The target surface that this binder covers is built almost entirely from loops, rich in charged side chains with a few aromatic and nonpolar ones among them. It belongs to a TNase-like domain-containing protein from a Myxococcales bacterium, and the sequence shown may be just one domain of that protein.

Target sequence: MLRSLMLIYLVACQAGPTTFPSDGGPDDAGEEPFVDPVMVLRVIDGDTLEVRTEVGEDRLRLKGVDTPEMGRRGEPAEPFAEEAKAHIQGRVGIKVGVEFDRACGSNPLTSEACRDGYDRLLCYVRLADGADLNEELVRLGYAQVFRMPNERFDRQFVYEEAEAAARLERLGIWGP

The binder is a 66-residue minibinder with two main helices, and it begins as: QPRPGLDPADEQALRMMRRFKRRLREDDDDSPKRRRLRARLRRKFRRQLAFVKDPEVRREALELLR

A model of the two together, with the target as the first chain:
Amino acid sequence: MLRSLMLIYLVACQAGPTTFPSDGGPDDAGEEPFVDPVMVLRVIDGDTLEVRTEVGEDRLRLKGVDTPEMGRRGEPAEPFAEEAKAHIQGRVGIKVGVEFDRACGSNPLTSEACRDGYDRLLCYVRLADGADLNEELVRLGYAQVFRMPNERFDRQFVYEEAEAAARLERLGIWGP
Amino acid sequence: QPRPGLDPADEQALRMMRRFKRRLREDDDDSPKRRRLRARLRRKFRRQLAFVKDPEVRREALELLR
């Protein structure tokens, strides 16, 4: 039993070349906070996951990205909204890693600093193969980099480079 | 819908405010924690909107934030 769960997390959690952020370096003062991998309950849309953490059910909001809106009240989905959601559904397994901006502090699951106005947890999602899901959506053209004016976030440069590449390649929302 | 020629940050501010307004109309959770988080988010947005470059965008975004 435990080894089967460890195998699901072996890419992310085992003490090998791919573990969730615990092997990302020992500089505690400069490292992004993280929690143990969480169970994925549902992909809601291109930027929101429903999960179960050690403290209960929660919703994750992908930090630094803006995905097309799903359809509502008879309004059609924006282009690529369904594709972004389907991509995430195909990429997430039973669990995902959850990493945060350094500004969230050492207790991110209970910190209001990492909550939006809908009480969603603002975070970076780490996939079992080590990919940053937020960055991947941007690189594929399923998301724009998002920030308010004069706002910065830890992975902003990486996501801006991913967006520039997607624009140059005319992927997804950047097409014809 | 993006406006041609807008600074990307100004455009994203409008998109965020439209989304915020829409979700406020649809959200019926009135718990004290949720209200406090929304109030914090409103204050953050109001401060950030001062940095919107296009005056018409700023006015429109402030109206959506009300």

Every structure and every change in binding described here is computed, not measured. A script chooses the mutations, and each mutant is made from the best design so far and compared with it. The starting design has no reliably predicted position on the target.

We begin with E to Y at position 26 in the first helix, R to I at position 36 in the second, and V to L at position 52 in a loop. What these mutations produce is weaker predicted binding. Neither design docks convincingly, so the comparison is uncertain and no contacts can explain it.

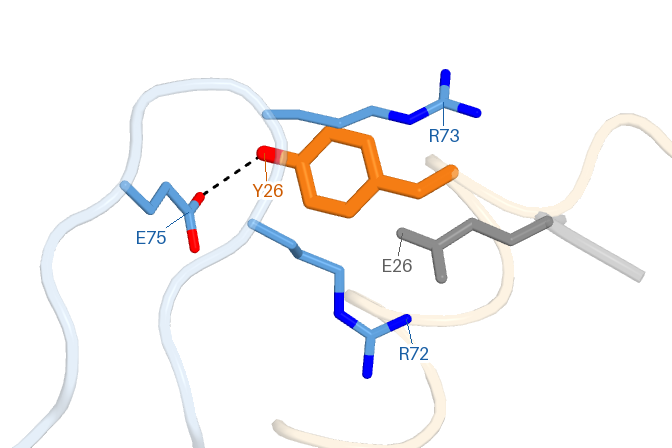
E to Y at position 26 near target R72, R73 and E75; in close-ups the old side chain is gray, the new one orange and the target's residues blue. In every panel, a dashed line is a polar contact in that particular model; the text goes by what most predictions agree on, which may be fewer bonds.

Next come Q to H at position 12 in the first helix, and R to L at position 34 and Q to M at position 48 in the second. Seemingly, this mutant's predicted affinity is lower than that of the starting design. Both placements are again too uncertain to interpret, and we keep the original.

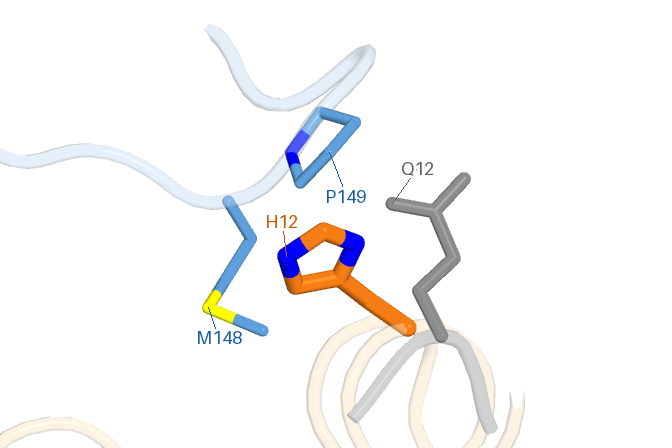
Q to H at position 12 near target M148 and P149, with the old binder laid onto the new pose.

The pairing of Q to H at position 12 with L to N at position 24, both in the first helix, is likely beneficial for binding. A credible complex now appears. Binder H12 hydrogen-bonds to the backbone of target V145 and R147 and rests against target F146, uses that suit a ring both flat and polar. Binder N24 makes no lasting contact, but histidine failed to settle the previous mutant, so we cannot credit it alone. Both mutations are carried forward.

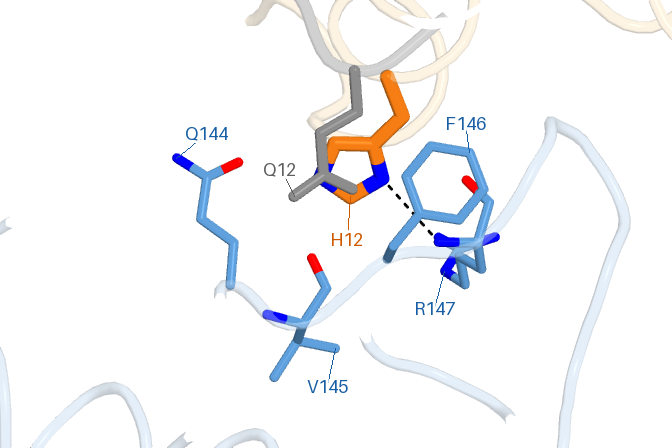
Q to H at position 12 with target Q144, V145, F146 and R147.

Now take E to D at position 26, Q to M at position 48 and L to Y at position 49. What they produce is much weaker predicted binding, with no dependable placement. Binder E26 had formed a salt bridge with target R72, while binder Q48 lay against target M148 and binder L49 grazed it. A shorter acid or a crowded methionine could be responsible; this mutant cannot tell us which.

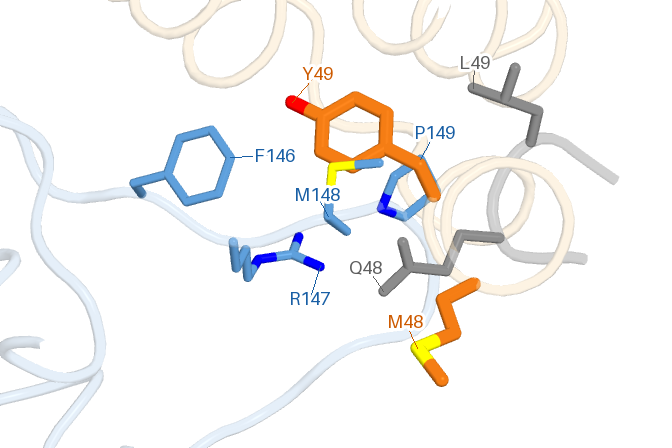
Q to M at position 48 and L to Y at position 49 near target F146 through P149, with the mutant laid onto the earlier design's pose.

With A to V at position 9 alone, predicted affinity is far lower than that of the best design so far. This first-helix alanine sits against target P149, and the valine mutant no longer docks reliably. We can infer that, in this arrangement of the complex, a branched side chain has too little room.

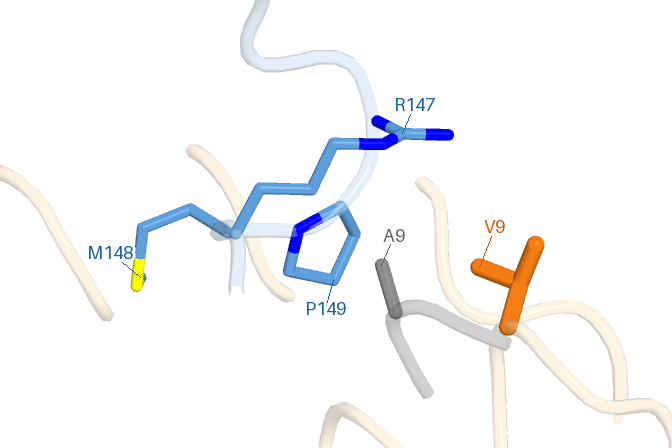
A to V at position 9 with target R147, M148 and P149.

Combining R to E at position 23 with E to D at position 26 is likely detrimental to binding. Position 23 trades its salt bridge with target E69 for one with target R120, and binder D26 pairs with target R72 and R73. But the binder shifts, losing the packing of its L41 on target Y118 and its F51 on target P149. New salt bridges need not repay what is lost elsewhere.

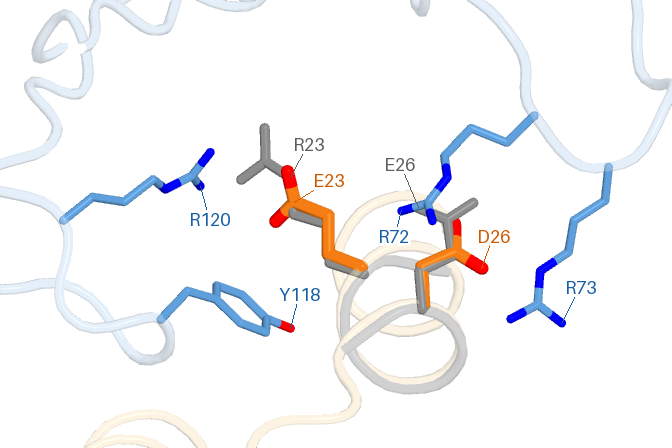
R to E at position 23 and E to D at position 26 with target R72, R73, Y118 and R120, the old binder laid onto the new pose.

What A to G at position 9, L to D at position 37 and R to A at position 40 produce is weaker predicted binding and an uncertain placement. Glycine removes the methyl group that met target P149. Binder L37 and R40, in the second helix, had only brushed target G117, though an aspartate there may be unwelcome near the loop's own acids.

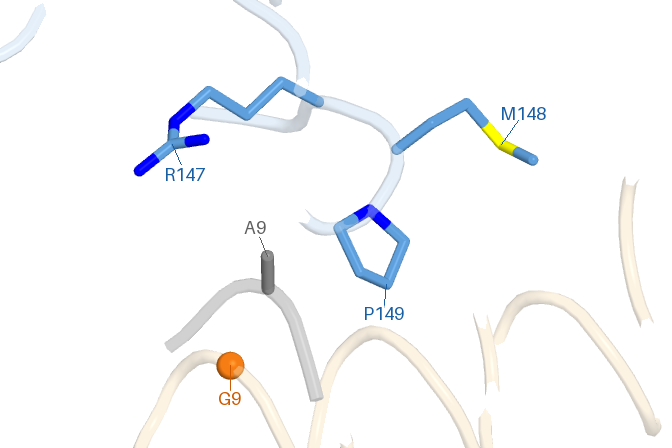
A to G at position 9 with target R147, M148 and P149.

For F to G at position 51, at the end of the second helix, predicted affinity appears higher. The phenylalanine lay against target P149 and N150, which glycine hardly reaches. Less contact does not explain a gain, though removing the ring may let the binder settle more comfortably. G51 is carried forward.

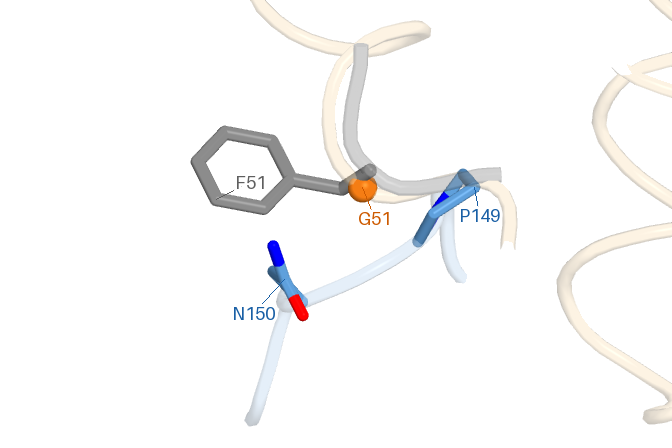
F to G at position 51 with target P149 and N150.

A mutant with A to K at position 9, M to S at position 16 and R to Q at position 23 is likely to bind far less well. It has no trustworthy pose, and each mutation offers a possible cause. Lysine brings positive charge toward target R147, serine gives up methionine's nonpolar contact with target F146 and M148, and glutamine cannot keep the salt bridge with target E69.

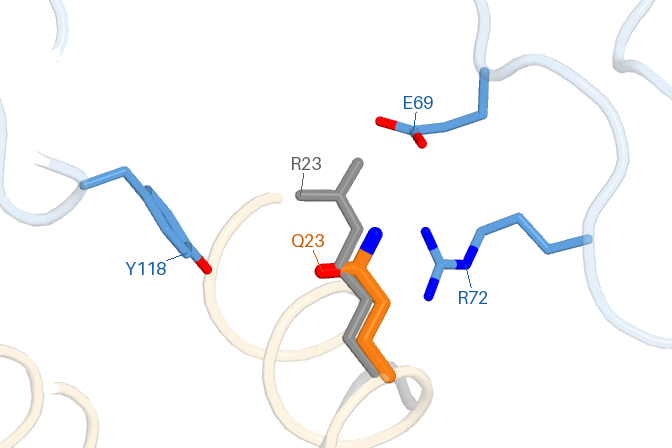
R to Q at position 23 near target E69, R72 and Y118, with the mutant laid onto the earlier design's pose.

What R to I at position 19 produces is a large predicted loss of binding. From the first helix, this arginine forms salt bridges with target D66 and E69; with isoleucine, no convincing complex remains. Since the mutation stands alone, it is good evidence that this acidic patch favors a long, positive partner.

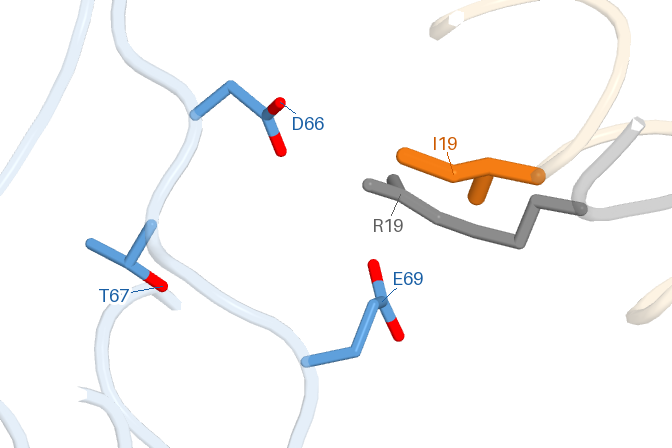
R to I at position 19 with target D66, T67 and E69.

One helical turn along, R to E at position 22 seemingly lowers predicted affinity. The arginine paired with target E75, whereas the glutamate finds no steady partner. Salt bridges appear from binder E26 to target R73 and from binder R40 to target E112, but apparently do not compensate in this design.

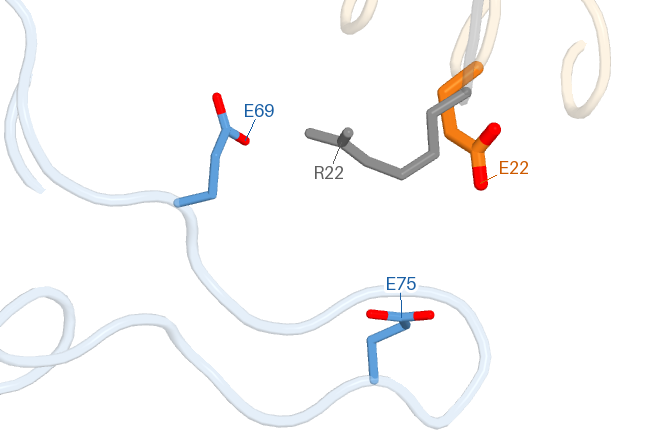
R to E at position 22 with target E69 and E75.

Together, L to V at position 41, Q to M at position 48 and G to N at position 51 are likely very detrimental to binding, leaving no reliable placement. Valine may be too short to replace leucine's packing on target G117 and Y118, and it offers no polar side-chain contact instead. Methionine at position 48 has now appeared in three losing mutants, though never alone.

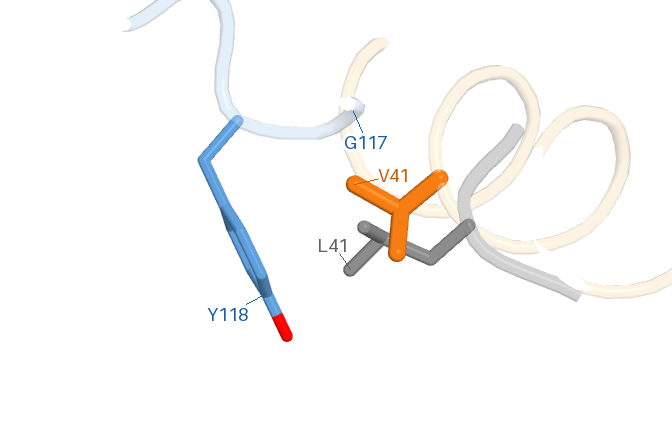
L to V at position 41 with target G117 and Y118.

What M to Y at position 16, R to E at position 22 and L to T at position 41 produce is tighter predicted binding. Binder Y16 keeps the contact with target F146, and binder T41 replaces nonpolar packing with a hydrogen bond to the backbone of target G117, something valine's side chain cannot do. Binder E22 again gives up target E75, so the gain plausibly comes from the other mutations.

The pose also shifts. Binder A9 leaves target P149, and binder H12 exchanges its hydrogen bonds to the target backbone for one to target D66, while resting against target Q144. All three mutations are carried forward.

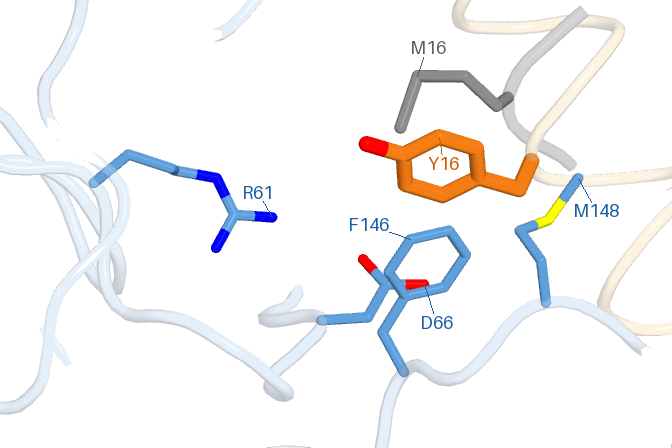
M to Y at position 16 with target R61, D66, F146 and M148.

With L to F at position 37, predicted affinity is far lower, and the complex becomes uncertain. In the shifted pose this leucine nestles among target E112, R115, G117 and D119. A larger, rigid ring probably cannot fit the same hollow.

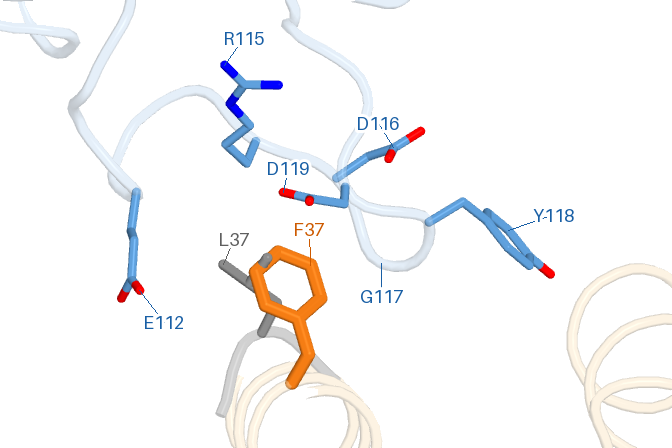
L to F at position 37 with target E112 and R115 through D119.

The set of R to T at position 15, R to D at position 38 and F to L at position 45 is likely very harmful to binding, again without a dependable pose. Binder R15 had hydrogen-bonded to target Q144, binder R38 had skimmed target G117, and binder F45 had leaned on target M148. Removing two positive charges opposite acid-bearing loops is a plausible cause, but not an isolated one.

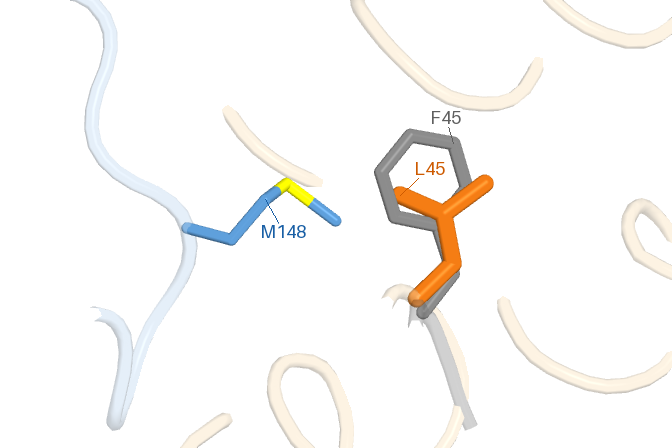
F to L at position 45 near target M148, with the mutant laid onto the earlier design's pose.

What K to R at position 33 produces is essentially unaltered predicted binding. Both of these second-helix side chains lie against target E112 and D119 and form a salt bridge with D119. Arginine adds one with E112 but also approaches the positive target R115, and the effects may cancel. Lysine stays.

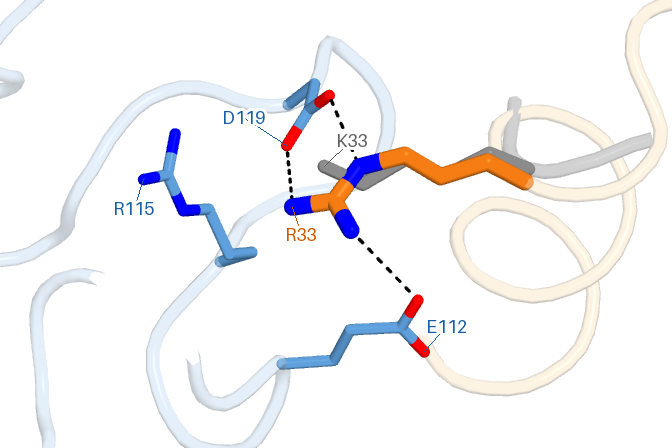
K to R at position 33 with target E112, R115 and D119.

Given Y to M at position 16, R to E at position 47 and G to F at position 51, predicted affinity appears lower. Binder M16 touches target D66, F146 and M148, and binder F51 returns to target P149 and N150, while position 47 loses its faint contact with N150. Meanwhile binder H12 loses target D66 and Q144. The result agrees with the earlier preference for glycine at position 51, without isolating it.

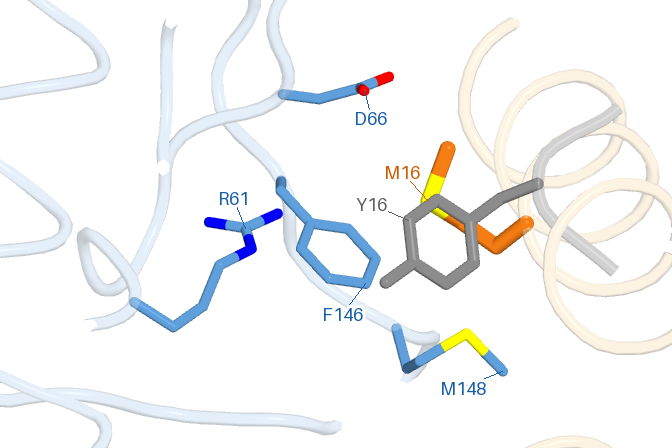
Y to M at position 16 with target R61, D66, F146 and M148.

Making A to V at position 9, E to Y at position 11 and F to L at position 45 is likely beneficial for binding. Binder V9 reaches target R147 and P149, where alanine no longer had steady contact. Valine was costly before the pose shifted, and now seems to fill a gap. Binder Y11 just grazes target Q144, and binder L45 keeps the contact with target M148. Binder H12 now hydrogen-bonds to target Q144, and binder R15 pairs with target D66. The three mutations share the credit and are kept.

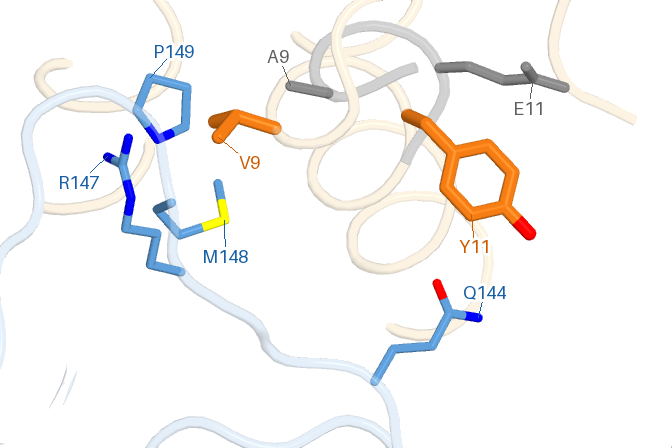
A to V at position 9 and E to Y at position 11 with target Q144, R147, M148 and P149.

This mutant is the best design overall, with a confidently modelled interface and far stronger predicted binding than the start: QPRPGLDPVDYHALRYMRRFKERNREDDDDSPKRRRLRARTRRKLRRQLAGVKDPEVRREALELLR

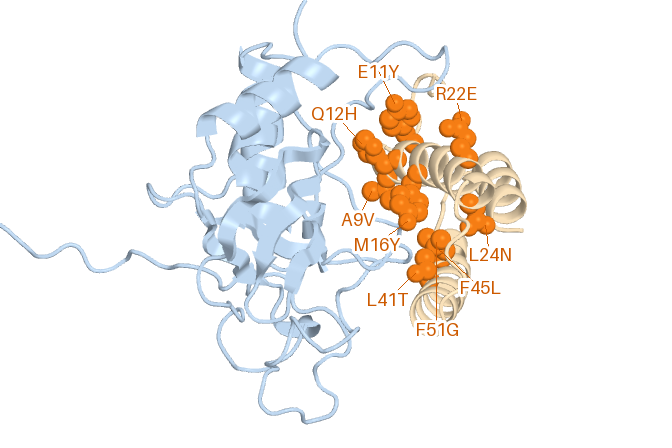
The whole final complex, with the target pale blue, the binder pale orange and the side chains that differ from the start as orange spheres.

What, then, do the predictions favor against this target? Along target Q144 to P149, they favor a polar ring at binder position 12, an aromatic at 16, and compact nonpolar residues at 9 and 13, with the best size at 9 depending on the pose. Binder L45, Q48 and L49 cover target M148 from the second helix, and glycine is preferred to phenylalanine at 51.

Across the target's acidic D66, E69 and E78, they favor arginines at binder positions 15, 19 and 23, with the clearest evidence for 19, while binder E26 answers target R72. Along target E112 to D119, they favor lysine or arginine at binder position 33, leucine at 37, and hydrogen bonds to the target backbone from binder R34, R40 and T41.

The changes to avoid are a nonpolar replacement at 19, a bulky ring at 37 and, less certainly, methionine at 48. Glutamate at 22 deserves caution even though it is retained: it is predicted to weaken binding on its own, and it ends up near the like charge of target E75.